Changing an antibody Fv against a bacterial ArsR-family regulator

The surface this antibody covers on its target, an ArsR-family regulatory protein from Pseudomonadota, centers on a helix end and the charged loop that follows it, with strands to one side and further helices to the other. All structures and changes in binding described here are computed, and none has been measured.

Target: MSEKTTHPSVEEIELSAVLAALVDAKRRYIVQEFLKLEKGTERHCSAFNLNLSKATTSHHFRKLREAGLISQTDLGNRSVATLRYDDIEQRFPGLLALIANEDNDGVTS

Starting antibody: VH: QVQLKESGPGILQPSQTLSLTCSFSGFSLATDVGGVSWIRQPSGKGLEWLAHIWLSDNTNYNPSLKSRLKISKDTSNNQVFLKITSVDTADTATYYCVQEHYEYWGQGTSVTVSS VL: DIVLTQSPGSLAVSLGQRATISCRASESVSGLPVPYLHWYQQKPGQPPKLLIYRASNRESGIPDRFSGSGSRTDFTLTINPVEADDVATYYCQQSHERPPTFGAGTKLEIK

Folding the sequences together gives this model.
């Protein structure tokens, strides 16, 4: 049995960890993509055009997961992520709107 | 480039099962996007969302139609399927498959349920 | 289900003038900080085309004469100036909650 991917509970989500995860512009772009048209969007980590190595991309997703911004689910031969929208909004109202409205045009390509 | 194409029976009779196929290219349900929806539009009328299937194989259905709908996928062949059981004339519409973000739509396939 | 009510049902506007289309939601779609209200254009024989997402953001390739505004339950699509190519039916759509729903549409014509 594969090791369970760890996520903080809603109560364990700390502002300092969330802010630290969001310092990086590529991680903010990932969150923006989850917010575009529907809050429940599922994405594979390769679905983002980040021009990064697989290891660096995995690092970014791990940082987001450990901070409580995303939930990752192992499906055997692939992993899918979703934004923990309701949890973050419960803990830090208005934070996701700031991220959604940021101009991040320089992050891709 | 992203393309979706619907196919279906064109014409069928009441009480039959409508089977629709969405074939797509330019993206992969296994790795690239989170899912596909089916949306229908009766001639000259508005749009009605029917169902969605996610990367995780989770499904969502329009509650008013849920008992009659089944969505499924074949990831290796880039296909998504919708079945609607016990059709009647109210099911006559153009049926679209749509990439998750509703940015890319198929051209639609016309389905007529004639008595 | 969130019901979206569009007004007017049809609209005739002279070339070069402003067209304004309203969409009212039966429940707030901005009770969350991100308003999941979108606008589509549909020409006869074609699928809908996304114009504006999250109330006010223009989709790539959409001319800046299309703009959106509003919050909570009241949203507006503005086309200014109206051009001949804008003859179409316009729909609002919410993805705030499932099932996603559409307005009944507004036909725009040139008078």
């Amino acid at each position: 049995m594969s090791e369970k991917t760890t996520h903080p509970s809603v109560e364990e989500i700390e502002l300092s960890a969330v802010l630290a995860a969001l310092v990086d512009a590529k991680r903010r772009y990932i969150v923006q993509e989850f917010l575009k048209l529907e809050k429940g969007t599922e994405r594979h980590c390769s679905a983002f055009n980040l021009n990064l190595s697989k290891a660096t991309t995995s690092h970014h997703f791990r940082k987001l997961r450990e901070a409580g911004l995303i939930s990752q689910t192992d499906l055997g031969n692939r992993s899918v992520a979703t934004l923990r929208y309701d949890d973050i909004e419960q803990r830090f109202p208005g934070l996701l709107a700031l991220i959604a409205n940021e101009d991040n045009d320089g992050v891709t390509s | 480039q992203v393309q979706l194409k619907e196919s279906g029976p064109g014409i069928l009779q009441p009480s039959q099962t409508l089977s629709l196929t969405c074939s797509f290219s330019g993206f992969s349900l296994a790795t690239d996007v989170g899912g596909v929806s089916w949306i229908r539009q009766p001639s000259g009328k508005g749009l009605e969302w029917l169902a969605h299937i996610w990367l995780s194989d989770n499904t969502n259905y329009n509650p008013s139609l849920k008992s009659r709908l089944k969505i499924s996928k074949d990831t290796s062949n880039n296909q998504v399927f919708l079945k609607i059981t016990s059709v009647d004339t109210a099911d006559t519409a153009t049926y679209y498959c749509v990439q998750e973000h509703y940015e890319y739509w198929g051209q639609g396939t016309s389905v007529t349920v004639s008595s | 289900d969130i019901v979206l009510t569009q007004s007017p049902g049809s609209l005739a506007v002279s070339l070069g003038q402003r067209a304004t289309i309203s969409c009212r939601a039966s429940e707030s779609v901005s009770g969350l900080p991100v308003p999941y209200l979108h606008w589509y254009q549909q020409k006869p024989g074609q699928p809908p085309k996304l114009l504006i997402y999250r109330a006010s953001n223009r989709e790539s390739g959409i001319p800046d004469r299309f703009s959106g505004s509003g919050s909570r339950t009241d949203f507006t699509l503005t086309i200014n100036p109206v051009e001949a190519d804008d003859v179409a039916t316009y729909y609002c759509q919410q993805s705030h909650e499932r099932p996603p729903t559409f307005g009944a549409g507004t036909k725009l014509e040139i008078k």

Numbering is sequential along each chain. Antibody residues are marked VH or VL, and unmarked ones belong to the target. At the start, VL lies against L35 to K39, Y85 and A97, while VH mainly covers G40 to R43. Each mutant is made from and compared with the template, the best design so far.

1. What happens with N to S at VH position 58, N to Y at VH position 60 and P to I at VL position 33? VH N58 grazes E42, VH N60 has no lasting contact, and VL P33, in CDR-L1, rests on A97. Predicted binding is greatly improved, and this mutant becomes the template. VL I33 reaches Q32, L35, K36 and A100, while the changed VH positions gain no contacts. Elsewhere, VH T31 meets H44, VH L55 meets L75 and VL V34 meets K36. Isoleucine may fill the space between helices better, though its contribution is not isolated.

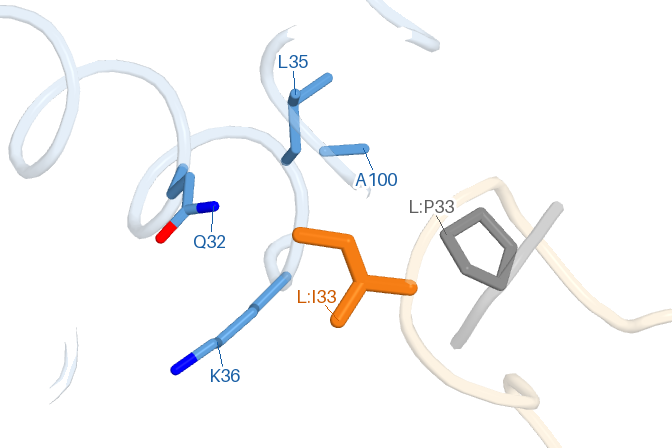
VL P to I at position 33 near Q32, L35, K36 and A100, with the old binder laid onto the new pose (old side chain gray, new orange, target blue). Here and below, any dashes link polar atoms that lie close in one sampled model; only those that persist from model to model count as bonds in the text.

2. How does Y to K at VL position 36 fare? This CDR-L1 tyrosine hydrogen-bonds to the backbone of L35 and L37 and lies against K36, L37 and E38. The change is expected to reduce affinity. Lysine keeps the hydrogen bonds but loses the packing, and VL S95 loses its bond to E38. A thin, flexible chain probably cannot replace the broad ring.

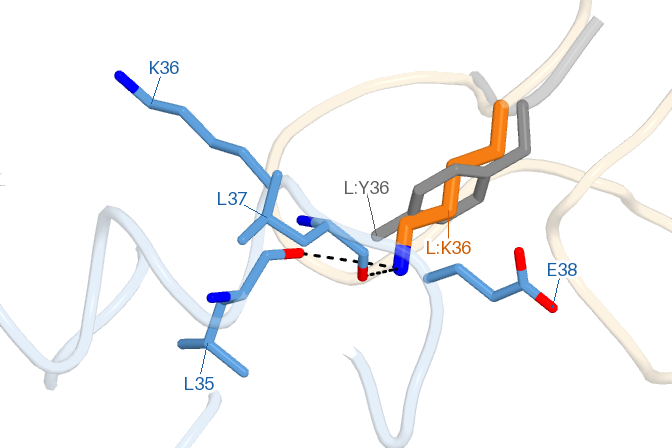
VL Y to K at position 36, beside target residues L35 to E38.

3. What about S to L at VH position 58, E to P at VH position 100 and R to E at VL position 54? VH S58 brushes E42, VH E100 in CDR-H3 forms a salt bridge with R43, and VL R54 in CDR-L2 lies along K36 and bonds to its backbone. Predicted binding is sharply reduced. No reliable pose emerges, so the cause is uncertain, but proline cannot form the salt bridge and glutamate cannot donate arginine's hydrogen bond.

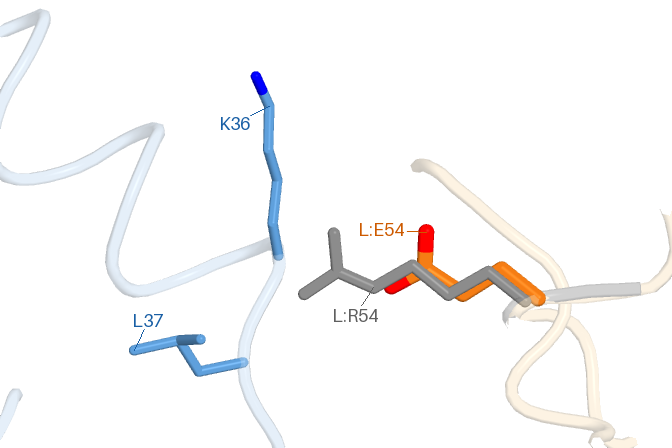
VL R to E at position 54 near K36 and L37, laid onto the template's pose.

4. What follows from T to L at VH position 31, S to N at VH position 56 and L to R at VL position 32? VH T31 makes a backbone hydrogen bond with H44, VH S56 bonds to E42 and touches T73, and VL L32 nestles against Y85, L96, A97 and A100. These changes are predicted to impair binding severely, and the antibody cannot be placed with confidence. A charge on that largely nonpolar patch is one plausible cause.

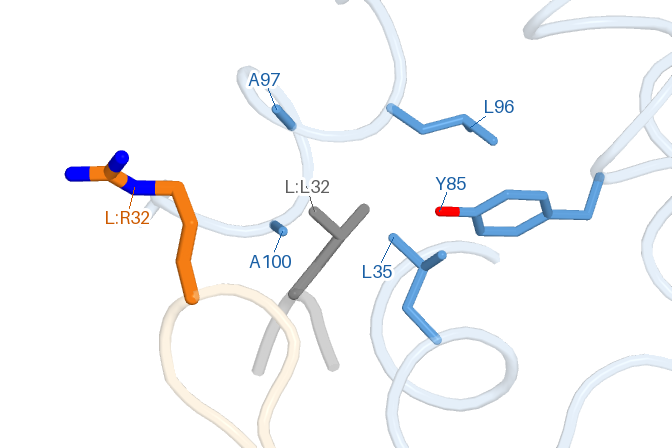
VL L to R at position 32 near Y85, L96, A97 and A100, laid onto the template's pose.

5. And L to K at VL position 32 with I to L at VL position 33? Together the old residues cover the helical surface from Q32 and L35 to Y85 and A100. A large drop in affinity is expected. The pose is again uncertain. Lysine among nonpolar neighbors seems the likelier cause, although leucine's different branching could also matter.

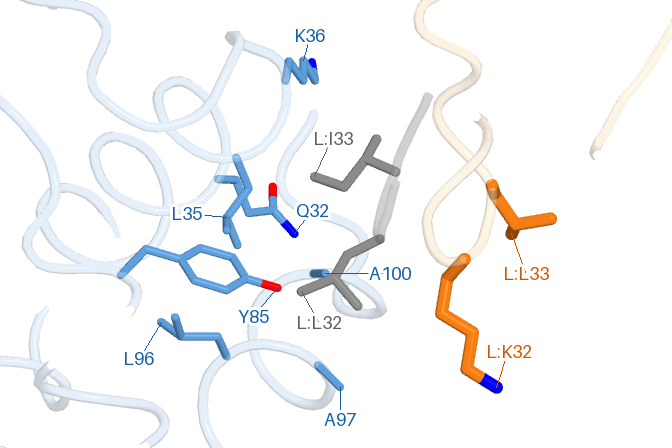
VL L to K at position 32 and I to L at position 33 near L35, Y85, L96 and A100, laid onto the template's pose.

6. What does Y to E at VL position 36 do? The tyrosine spans the target from L35 to E38. Predicted binding is greatly reduced, with no dependable pose. Glutamate lacks the ring and may also be repelled by E38.

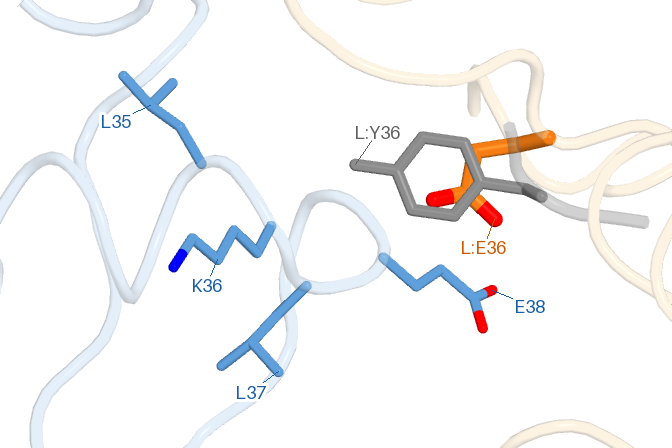
VL Y to E at position 36, beside target residues L35 to E38.

7. What comes of S to D at VL position 30 and E to A at VL position 59? These residues, in CDR-L1 and CDR-L2, have no persistent contact with the target. The pair is expected to enhance affinity and is carried into the template. Neither new residue makes steady contact, so the contacts leave the gain unexplained.

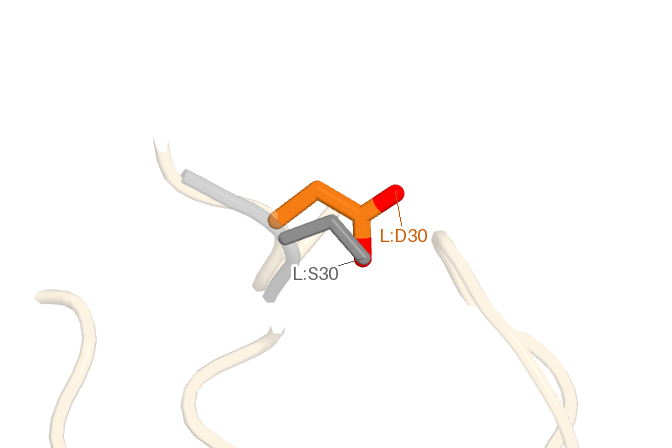
VL S to D at position 30, with no target residue close enough to draw.

8. How about A to N at VH position 30, L to T at VH position 55 and Y to M at VL position 36? VH A30 has no regular partner, VH L55 leans on L75, and VL Y36 holds L35 to E38. Predicted binding is reduced. VH N30 skims L75 and VH T55 still touches it, but VL M36 retains only L37, and the VL S95 bond to E38 disappears. Losing the ring may outweigh the new contacts of VH W54 with G40 and VL L32 with L35.

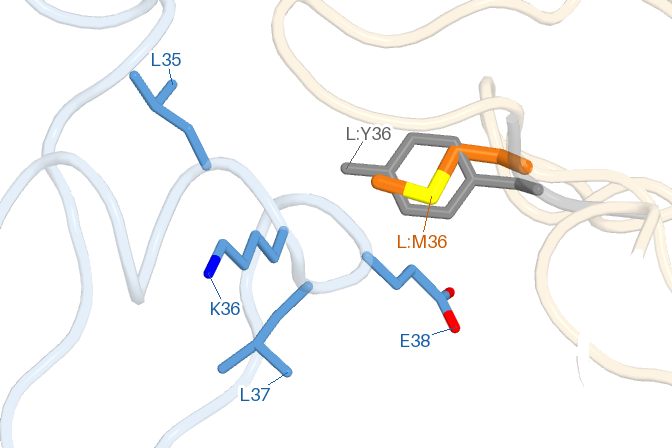
VL Y to M at position 36, beside target residues L35 to E38.

9. What is the effect of S to T at VH position 58, L to W at VL position 32 and I to G at VL position 33? VH S58 grazes E42, VL L32 meets Y85, L96 and A97, and VL I33 meets Q32, L35, K36 and A100. This mutant is predicted to impair binding greatly. VH T58 still grazes E42, and VL W32 reaches L35, Y85, E89 and L96, but VL G33 holds nothing. The added bulk apparently fails to make up for the missing isoleucine.

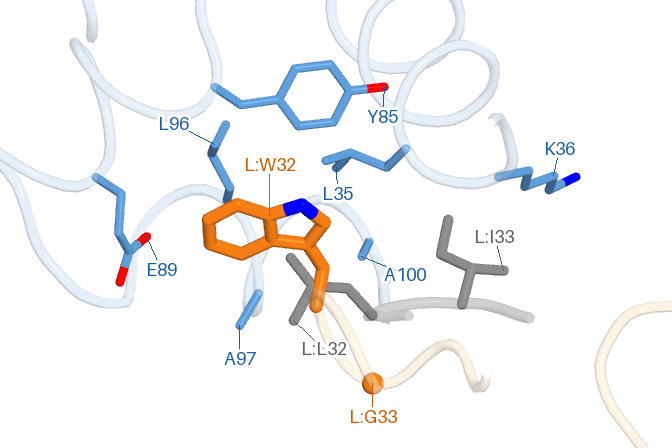
VL L to W at position 32 and I to G at position 33, near L35, Y85, E89, L96 and A100.

10. Where do D to S at VH position 32, L to Y at VH position 55 and S to P at VH position 58 lead? The old residues respectively brush H44, rest on L75 and brush E42. Expected affinity falls steeply, and no convincing pose is found. Tyrosine could crowd the target, or proline could distort CDR-H2, but the effects cannot be separated.

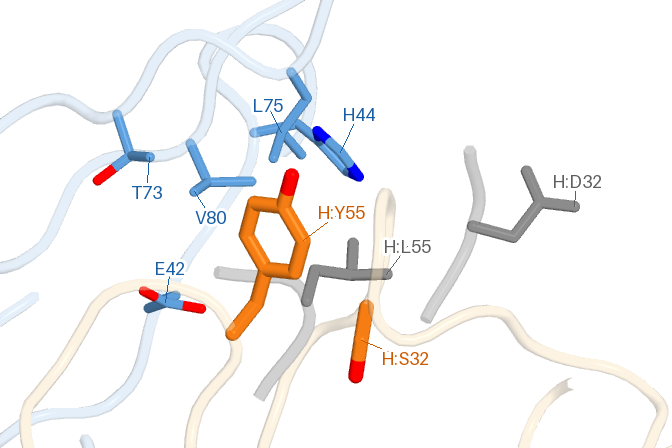
VH L to Y at position 55 and D to S at position 32, near E42, H44 and L75.

11. What results from S to R at VH position 56, H to E at VH position 101 and R to Q at VL position 54? VH S56 bonds to E42 through backbone and side chain, VH H101 bonds to R43, and VL R54 bonds to and lies along K36. Predicted binding is much reduced. VH R56 bonds to S71 and T73 instead of E42, VH E101 forms a salt bridge with R43, and VL Q54 keeps only its hydrogen bond. The pose shifts and VL Y36 loses E38, suggesting that the new polar contacts come at the expense of fit.

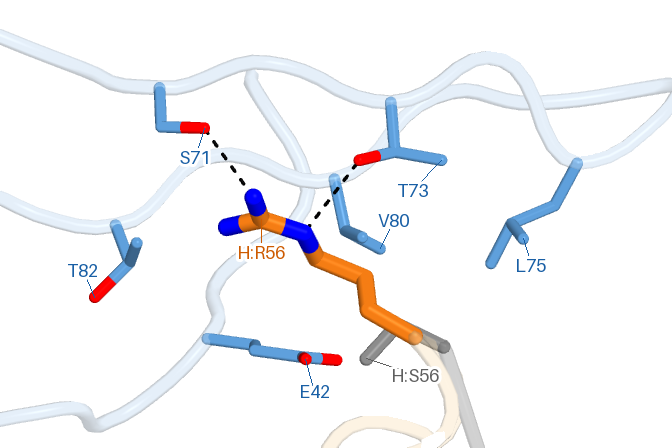
VH S to R at position 56, near E42, S71 and T73.

12. What about D to N at VH position 32, W to H at VH position 54 and Y to L at VL position 36? VH D32 skims H44, VH W54 covers G40, T41 and E42, and VL Y36 covers K36 to E38. The changes are expected to reduce affinity substantially. VH N32 loses contact, VH H54 keeps only E42, and VL L36 just grazes K36 and L37. VL V34 and VL S95 also lose their partners. Shrinking both aromatic residues probably leaves the target loop poorly covered.

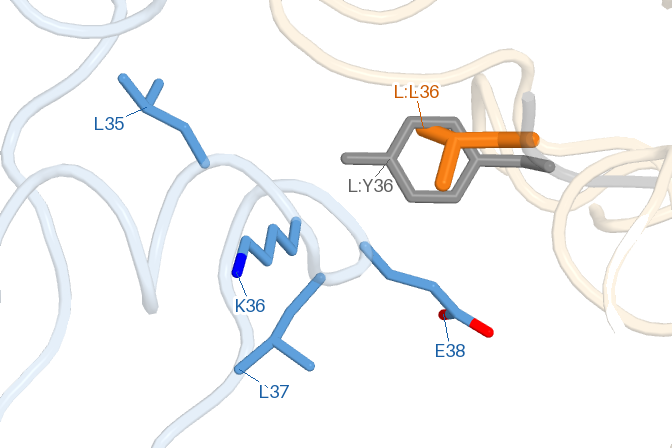
VL Y to L at position 36, beside target residues L35 to E38.

13. How does Y to F at VL position 36 fare? Besides covering K36 to E38, the tyrosine bonds to the backbone of L35 and L37. This change is predicted to improve binding and joins the template. Phenylalanine gives up the hydrogen bonds but keeps the packing, and VL L32 gains contact with L35. The ring seems to be what counts, while the hydroxyl may not repay the cost of shedding water.

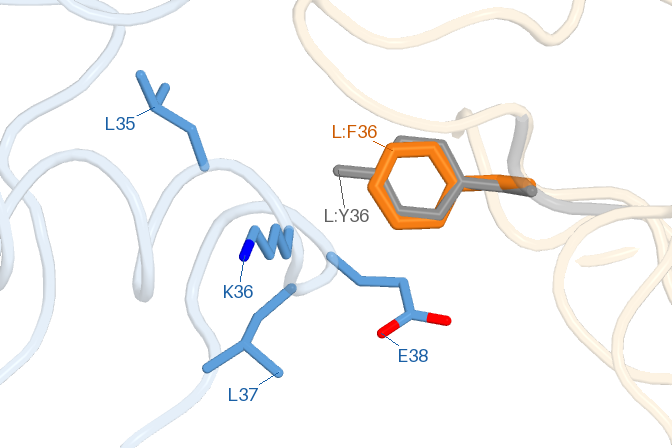
VL Y to F at position 36, beside target residues L35 to E38.

14. What happens with S to T at VH position 56 and V to N at VL position 34? VH S56 bonds to E42 and touches T73, and VL V34 sits against K36. Predicted binding is reduced. VH T56 keeps the bonds and adds packing against E42 and V80, but VL N34 hardly reaches K36, and VL R98 loses its bond to K39. Polar asparagine may suit the hydrocarbon stem of K36 less well than valine, though neither change is tested alone.

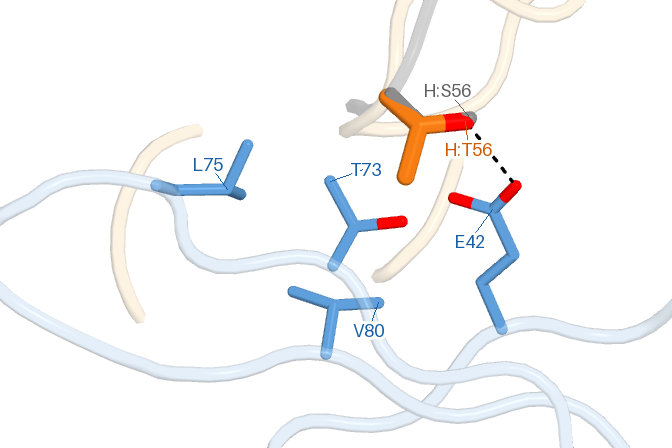
VH S to T at position 56, near E42, T73 and V80.

15. And F to L at VL position 36 with R to S at VL position 98? VL F36 covers K36 to E38, and VL R98, in CDR-L3, bonds to the backbone of K39. The pair is predicted to impair binding strongly. VL L36 makes only glancing contact, VL S98 has no steady partner, and the VL S95 bond to E38 is lost. Both replacements are probably too small to hold the loop.

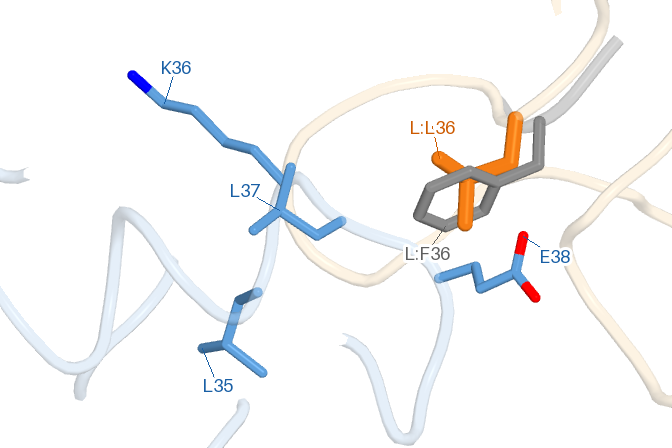
VL F to L at position 36, beside target residues L35 to E38.

The best design is mutant 13, with a confidently modelled interface and far better predicted binding than the start. It carries VH S58 and Y60, and VL D30, I33, F36 and A59.

Final antibody: VH: QVQLKESGPGILQPSQTLSLTCSFSGFSLATDVGGVSWIRQPSGKGLEWLAHIWLSDSTYYNPSLKSRLKISKDTSNNQVFLKITSVDTADTATYYCVQEHYEYWGQGTSVTVSS VL: DIVLTQSPGSLAVSLGQRATISCRASESVDGLIVPFLHWYQQKPGQPPKLLIYRASNRASGIPDRFSGSGSRTDFTLTINPVEADDVATYYCQQSHERPPTFGAGTKLEIK

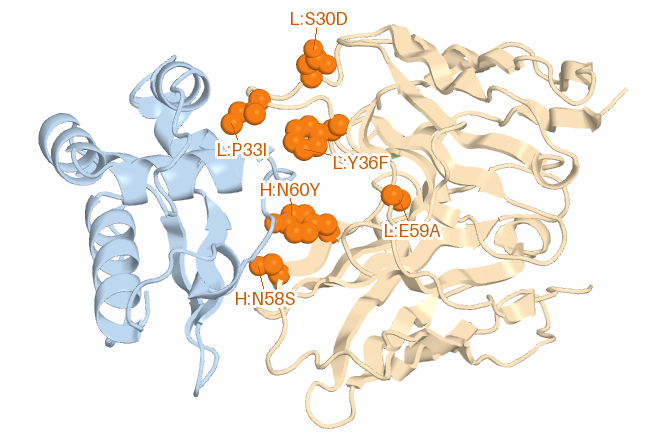
The final complex, with the target pale blue, the antibody pale orange and side chains that differ from the start as orange spheres.

So what does this target want? The predictions favor an aromatic ring at VL position 36 against K36 to E38, with phenylalanine preferred to tyrosine. This is the clearest lesson, because it rests on single changes. They also favor aliphatic side chains at VL positions 32 to 34, covering K36 and the patch formed by L35, Y85, L96, A97 and A100.

In VH, the favored designs keep W54 over G40 to E42, L55 against L75, a small hydrogen-bonding S56 at E42 and an acidic E100 opposite R43. VL R54, S95 and R98 supply hydrogen bonds to K36, E38 and K39. The predictions argue against charged or non-aromatic residues at VL position 36 and, less directly because other changes came along, against positive charge at VL position 32, glycine at VL position 33 and proline at VH positions 58 and 100.